# Reshaping a minibinder against Imm1

The surface our binder covers on Imm1, an immunity protein from Planctomycetota, is a stretch of beta strands and neighboring loops. It mixes histidines and hydrophobic side chains with several aspartates. The binder, 64 residues long, lays two helices across it.

Target sequence: MKIDDLSGSAETDDAAQIANRLRTIRVDRYGAFHISGDRDLPYISAHFNGDIAYIHYFTADDHPGFHPTDMAPPGCPDDVHFLNTDGSEAGAIDMPASTLVDAETAIHAILEFAATGDMPQSIQWFEL

Starting binder: MRRRPLTEEDIDKIEFSLRVIYMGVSFYFRALRNGGSPSEARMARKQLKDAIRLIRVVRRILNR

The two are predicted to dock like this:
Amino acid sequence: MKIDDLSGSAETDDAAQIANRLRTIRVDRYGAFHISGDRDLPYISAHFNGDIAYIHYFTADDHPGFHPTDMAPPGCPDDVHFLNTDGSEAGAIDMPASTLVDAETAIHAILEFAATGDMPQSIQWFEL
Amino acid sequence: MRRRPLTEEDIDKIEFSLRVIYMGVSFYFRALRNGGSPSEARMARKQLKDAIRLIRVVRRILNR
């Protein structure tokens, strides 16, 4: 698996190493990652704000992918703010809770993707 | 040309897609203008690809 972020690229199949990058490579509480195999597709785009994440599974070149549905963490605000990938407020977005998961659920799904190369089964996906 | 009113699901898909498009486009042009690190440039290109894929949602729904 290849993991791209602002600190660089890592190629690894070690679950502990993957999880460590996803938990620690942040600017304050914000992180952004691209997780892929050795092909351009499929891949996961993941964004973190503390203990909340949004993840997007892209399956095919002409398909807009999938986002989570009905998995919002307990007590999640109606909208959650995510800084842009470079840590900027410019192009930052508020994402509705209905599209979000808790960060550990997102990490688990990414580890599932890393192990199987397939769409994570632990997420309730909504097709765009 | 649209043949029926947008559903709530249609509106939700368009809104989500436009939010992700906005994020990716904003980052991409900032990275181009500022000459960021190789990692920043790589991430900017990857996020632009996300945005391009999501343009398809907006076109599909508005042109059906």
């Amino acid at each position: 698996m290849k993991i791209d972020d602002l600190s660089g690229s890592a190629e690894t199949d070690d679950a502990a190493q993957i999880a460590n990058r996803l938990r620690t490579i942040r600017v304050d509480r914000y992180g952004a990652f691209h997780i892929s195999g050795d092909r351009d597709l499929p891949y996961i785009s993941a964004h973190f704000n503390g203990d909340i994440a949004y993840i997007h599974y892209f399956t095919a070149d002409d398909h807009p992918g999938f986002h989570p549905t009905d998995m919002a963490p307990p007590g999640c605000p109606d909208d959650v703010h995510f800084l842009n990938t470079d840590g900027s407020e410019a192009g930052a977005i508020d994402m509705p809770a209905s599209t979000l998961v808790d960060a550990e659920t997102a990490i688990h799904a990414i580890l599932e993707f890393a192990a199987t190369g397939d769409m994570p089964q632990s997420i309730q996906w909504f097709e765009l | 040309m649209r043949r029926r009113p947008l559903t709530e699901e249609d509106i939700d898909k368009i809104e989500f897609s436009l939010r992700v498009i906005y994020m990716g486009v904003s980052f991409y042009f900032r990275a181009l203008r500022n000459g960021g690190s190789p990692s920043e440039a790589r991430m900017a290109r990857k996020q632009l690809k996300d945005a391009i894929r999501l343009i398809r949602v907006v076109r599909r729904i508005l042109n059906r």

All structures and binding effects here are computed predictions, not measurements. Each variant is built on the best design so far and compared with it. Substitutions are always in the binder.

## Y22L + F27L

Q: How is predicted binding affected by Y22L + F27L?

A: Very negatively. On helix 1, L22 loses the tyrosine's contact with target G91. L27 keeps target N84 but gives up T85 and D86, and binder M23 also lets go of N84. A looser fit along this loop may be responsible, though neither substitution is tested alone.

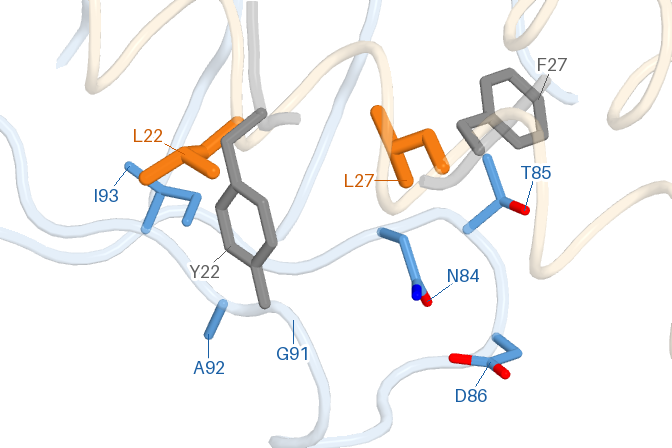
Y22L + F27L near target N84, T85, D86 and G91, with old side chains gray, new ones orange and target residues blue. Only one of the repeated predictions is pictured each time, with dashes for its possible hydrogen bonds; the text goes by what most predictions agree on, which may be fewer bonds.

## R30Y + K49N

Q: Does R30Y + K49N strengthen the modeled hold on the target?

A: No, it stays roughly where it was. Y30 trades a salt bridge to target D86 for contact with S88, and N49 drops the bridge to target D40. Both ion pairs appear dispensable, so the starting design stays.

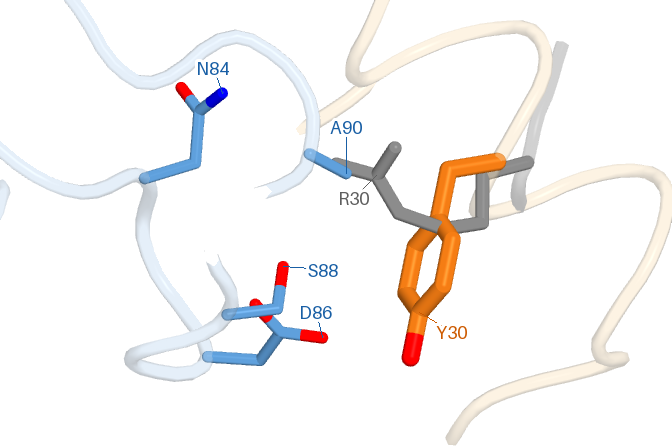
R30Y near target D86, S88 and A90.

## S17A + M23I

Q: Is the S17A + M23I variant predicted to be a tighter or a looser binder?

A: Much looser. Binder S17 only grazes the target, but M23 reaches target H47, N84 and I93 and makes a backbone hydrogen bond to N84. I23 keeps only I93. The shorter, branched side chain is the likelier culprit.

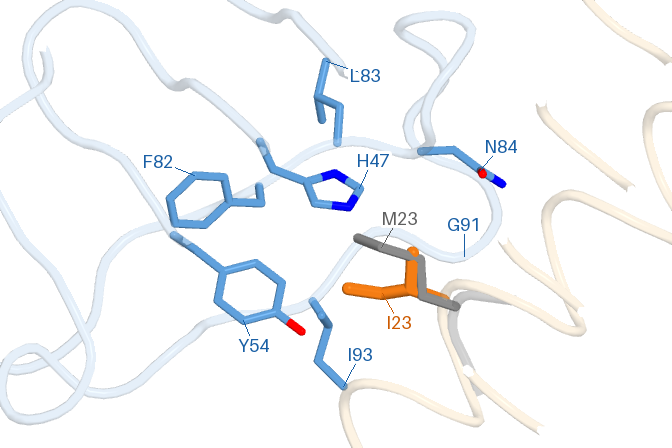
M23I near target H47, N84 and I93.

## R30K + K46R

Q: Weaker or stronger in the model: the binder with R30K + K46R?

A: Neither. K30 preserves the salt bridge to target D86, and R46 preserves the one to target D4, although it sits near the target's positive K2. These swaps conserve charge and are not carried forward.

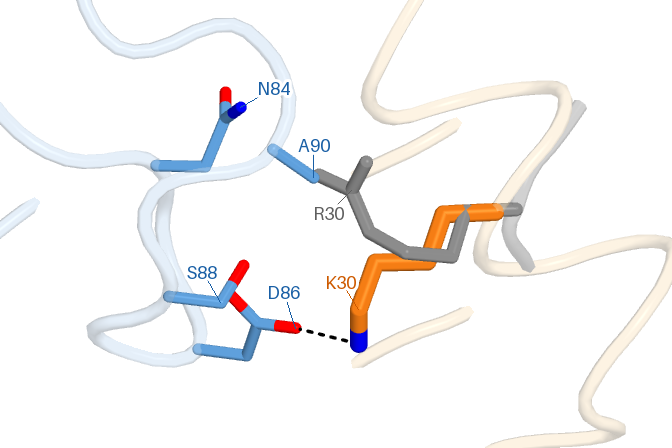
R30K near target D86 and A90.

## S39I + R53Q

Q: What does S39I + R53Q do to predicted binding?

A: It weakens it sharply. On helix 2, I39 still touches target L6 but loses serine's hydrogen bond to the G8 backbone. Q53 gives up salt bridges to target D40 and D61 and a hydrogen bond to Y43, bonding to the A60 and H63 backbone instead. A neutral side chain may suit this acidic patch poorly.

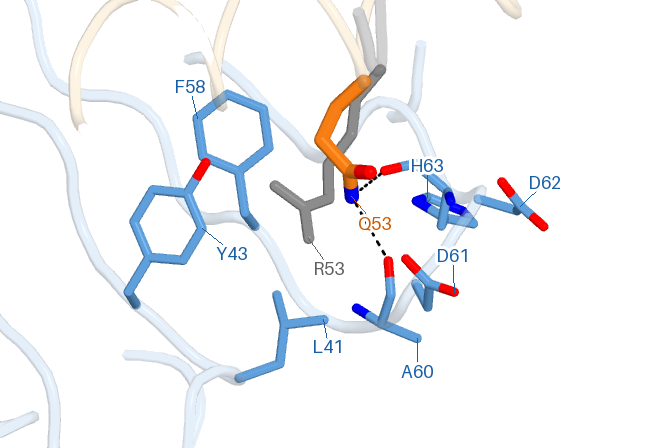
R53Q near target Y43, F58, A60, D61 and H63.

## K13V + E40K

Q: Does K13V + E40K tighten the predicted grip?

A: No, it hardly changes. V13 keeps target F126 but loses E127 and L128. K40 still touches target L6 and removes a negative charge near D86. The effects could be small or could cancel, and the variant is set aside.

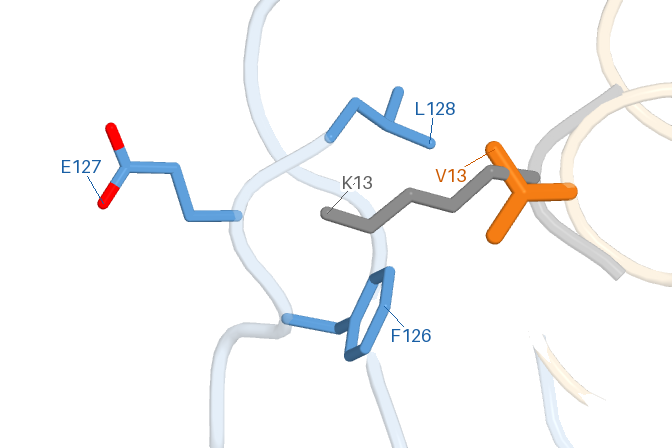
K13V near target F126, E127 and L128.

## E9D + S26Y + R42L

Q: Should we expect a tighter or a looser binder from E9D + S26Y + R42L?

A: Looser. The shorter D9 scarcely reaches target F126. Y26 replaces a hydrogen bond to the target's A90 backbone with contacts to A90 and G91, and L42 cannot form a salt bridge with target D4. Binder M23 also loses target N84, leaving several possible causes.

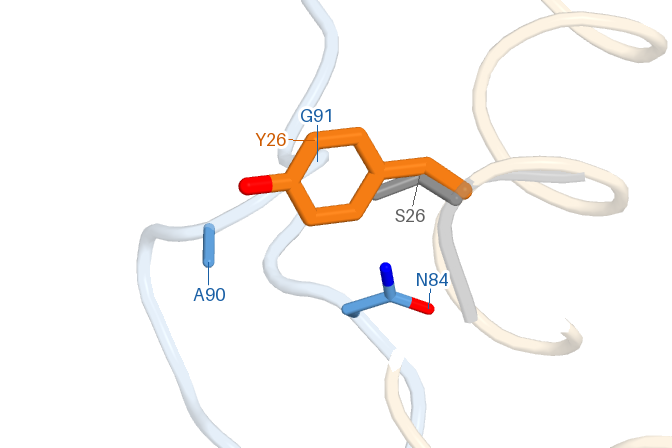
S26Y near target N84, A90 and G91.

## F16A + R19S + R53Q

Q: Weaker or stronger, as computed: the binder with F16A + R19S + R53Q?

A: Far weaker. Binder F16 nestles among target H56, H67, M95, T99 and L128, and alanine holds none of them. S19 keeps target I93 but loses D94 and M95, while Q53 again forfeits its salt bridges and the bond to target Y43. Emptying the site around position 16 plausibly adds to the damage.

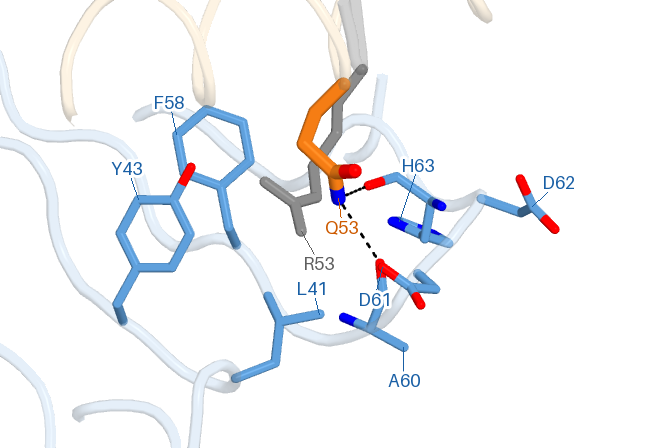
R53Q near target Y43, F58, A60, D61 and H63.

## R42D + Q47L

Q: How does predicted binding respond to R42D + Q47L?

A: Negatively. D42 turns a positive partner of target D4 into a like charge and loses the contact. L47 touches target H47 but cannot make glutamine's hydrogen bond to T85. Either lost polar interaction could matter.

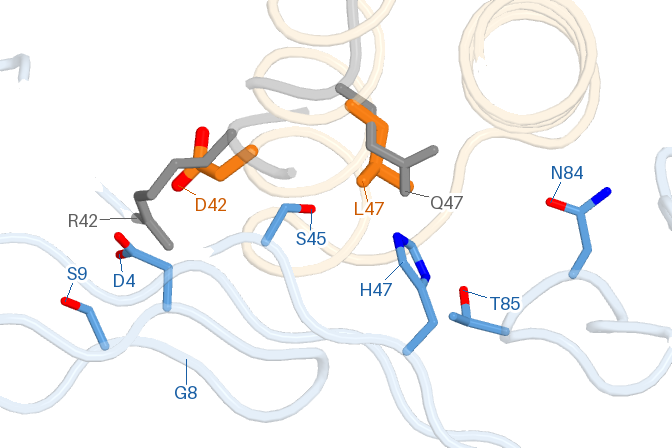
R42D + Q47L near target D4, H47 and T85.

## K46M + K49A

Q: Does K46M + K49A strengthen modeled binding?

A: No, it stays about level. M46 rests against target D4 and H34 without lysine's salt bridge, and A49 gives up the bridge to target D40. Filling the space at position 46 seems to count for more than charge. The starting design remains the reference.

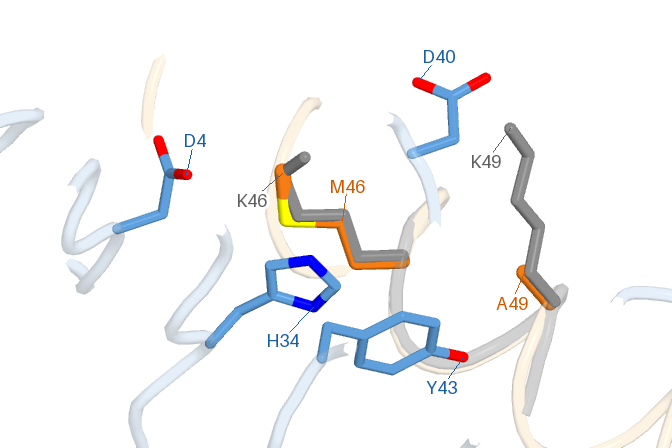
K46M + K49A near target D4, H34, D40 and Y43.

## K46G + R60K

Q: Is the K46G + R60K variant computed to bind more tightly or more loosely?

A: More loosely. G46 abandons target D4 and H34, and K60 loses arginine's hydrogen bond to the target's L128 backbone. Glycine also tends to destabilize helices, so position 46 may suffer twice, though K60 could share the blame.

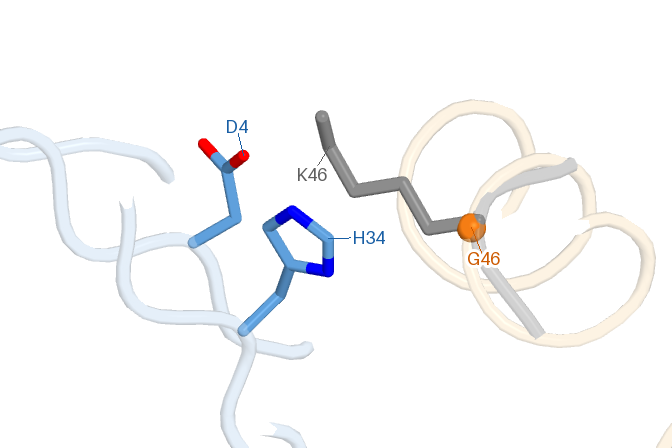
K46G near target D4 and H34.

## S39Y + R42N + L54F

Q: Weaker or stronger in prediction: the binder with S39Y + R42N + L54F?

A: Much weaker. The modeled complex is too uncertain to reveal new contacts. Originally, binder S39 meets target L6 and G8, R42 pairs with target D4, and L54 fits against target H56 and P64. Crowding by the new rings is only a guess.

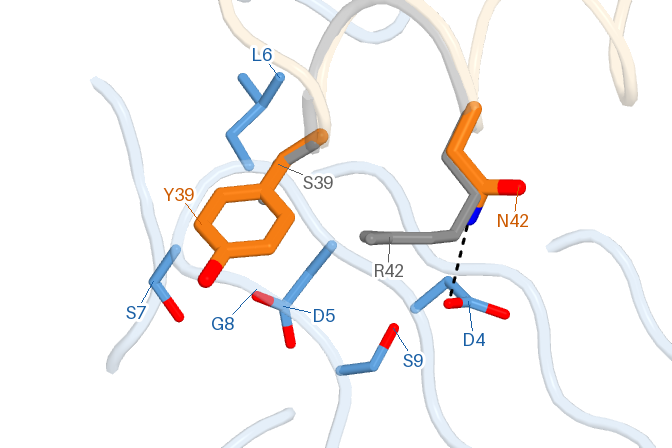
S39Y + R42N near target D4, L6 and G8.

## R30L + L54Y

Q: How is predicted binding affected by R30L + L54Y?

A: It falls steeply. L30 keeps target A90 but loses the D86 salt bridge, a loss tolerated with R30Y. Binder Y54 hydrogen-bonds to target H56 and reaches F58 and L128, but leaves P64. Those added contacts don't explain the drop, although both variants with a ring at 54 fare badly, suggesting limited room.

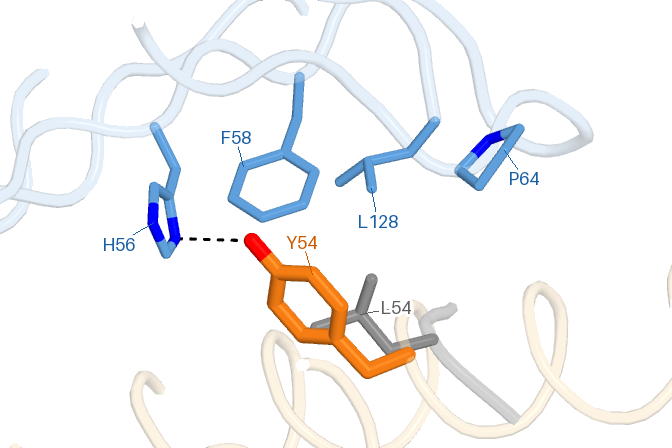
L54Y near target H56, F58, P64 and L128.

## R53K + V57F

Q: Does R53K + V57F strengthen the predicted hold on the target?

A: Yes, it does. K53 loses arginine's salt bridges but, unlike glutamine, stays positive and keeps the hydrogen bond to target Y43. F57 meets target P64 and L128 as valine does, perhaps covering them better with its broad ring. The credit can't be divided, and both substitutions enter the new best design so far.

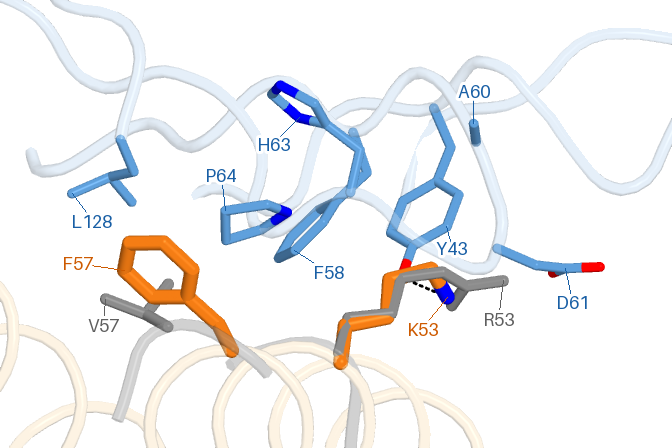
R53K + V57F near target Y43, F58, D61, P64 and L128.

## D12H + S39Q + K46H

Q: Is the D12H + S39Q + K46H variant a tighter or a looser binder in the model?

A: Tighter. Where aspartate has no steady partner, H12 hydrogen-bonds to target H67 and touches F126. Q39 lies against target L6 and G8, without serine's hydrogen bond. H46 keeps target D4 and H34, swapping the salt bridge for a hydrogen bond and removing a like charge near target K2. Any of these could help, and all three are carried forward alongside R53K + V57F.

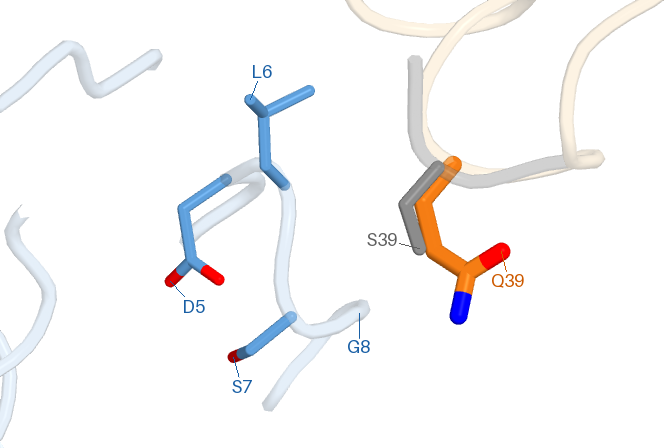
S39Q near target L6 and G8.

## Y22K + F27A

Q: Weaker or stronger, as modeled: the binder with Y22K + F27A?

A: Neither. A27 largely withdraws from the target's N84–D86 stretch, while K22 keeps target G91, adds I93 and hydrogen-bonds to the A92 backbone. These gains may offset the missing ring, which the earlier Y22L + F27L could make look essential. The best design so far stands.

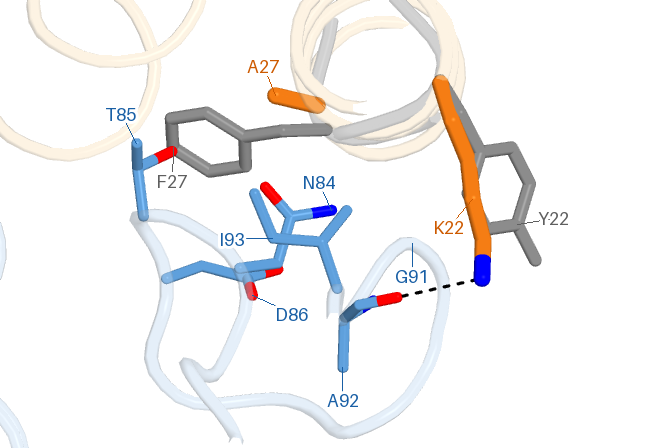
Y22K + F27A near target N84, T85, D86, G91, A92 and I93.

## R30K + K49E + R64A

Q: What happens to predicted binding with R30K + K49E + R64A?

A: Very little. K30 keeps the salt bridge to target D86 and hydrogen-bonds to S88 in place of A90. Binder K49 and R64 have no steady contacts in this design, and their replacements add almost nothing. None is kept.

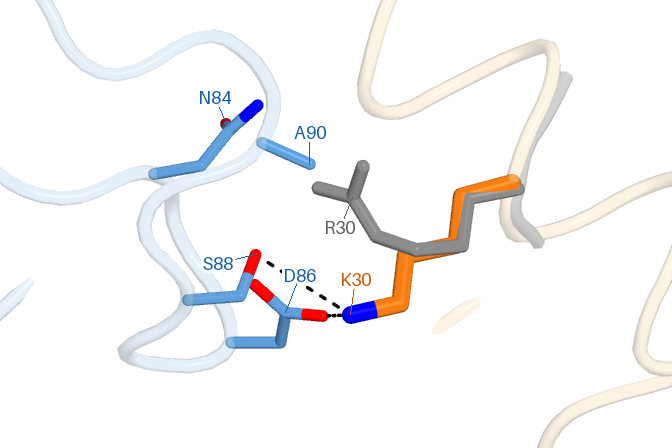
R30K near target D86, S88 and A90.

## F16I + R19Y

Q: Does F16I + R19Y strengthen computed binding?

A: No, it stays much the same. I16 loses target Y54, H56, H67 and L128 but keeps M95 and T99 and adds P96. Y19 retains target I93 and M95 without the hydrogen bond to the D94 backbone. Hydrophobic cover around M95 may be enough, but the pair is not adopted.

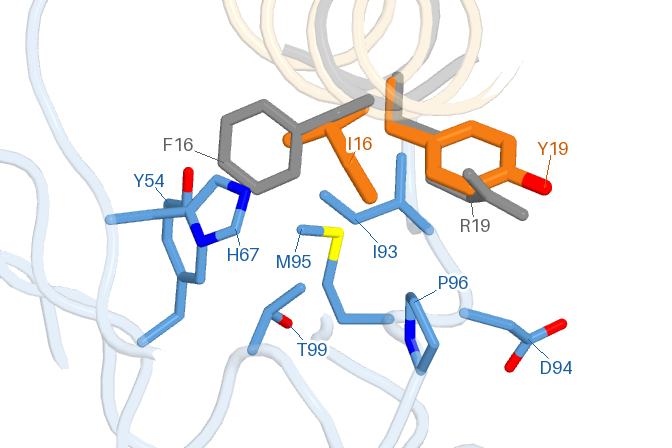
F16I + R19Y near target H67, I93, D94, M95, P96 and T99.

## What Imm1 wants from a binder

The best design overall carries D12H + S39Q + K46H + R53K + V57F. It is predicted to bind better than the start, with a confidently modeled interface.

Final binder: MRRRPLTEEDIHKIEFSLRVIYMGVSFYFRALRNGGSPQEARMARHQLKDAIKLIRFVRRILNR

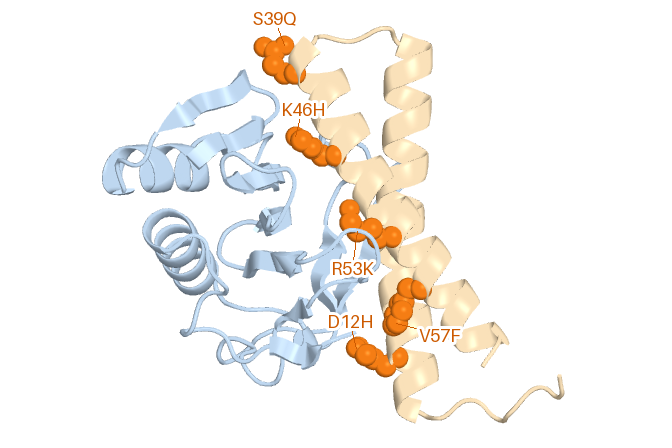
The final complex, with the target pale blue, the binder pale orange and the changed side chains as orange spheres.

Every variant combines substitutions, so preferences at single positions are inferences. On binder helix 1, the predictions favor a sizable hydrophobic residue at 16 and a long or aromatic one at 19, covering target M95. They also favor methionine at 23, reaching target H47 and N84, and histidine at 12, beside target H67.

On helix 2, they favor leucine at 54 and phenylalanine at 57 around target P64, and a positive residue at 53 that can hydrogen-bond to target Y43. Position 46 suits a side chain large enough to meet target D4 and H34, charged or not. Glutamine fits at 39, and R42, Q47 and R60 are worth keeping. Binder M43, against target A32 and F33, and D50, bonded to target Y43 and S45, also carry the modeled interface but are never varied.

The predictions caution against alanine at 16, isoleucine at 23, glycine at 46, glutamine at 53, rings at 54 and leucines at both 22 and 27. Binder positions 30 and 49 are more forgiving: even on this acidic surface, not every salt bridge appears necessary.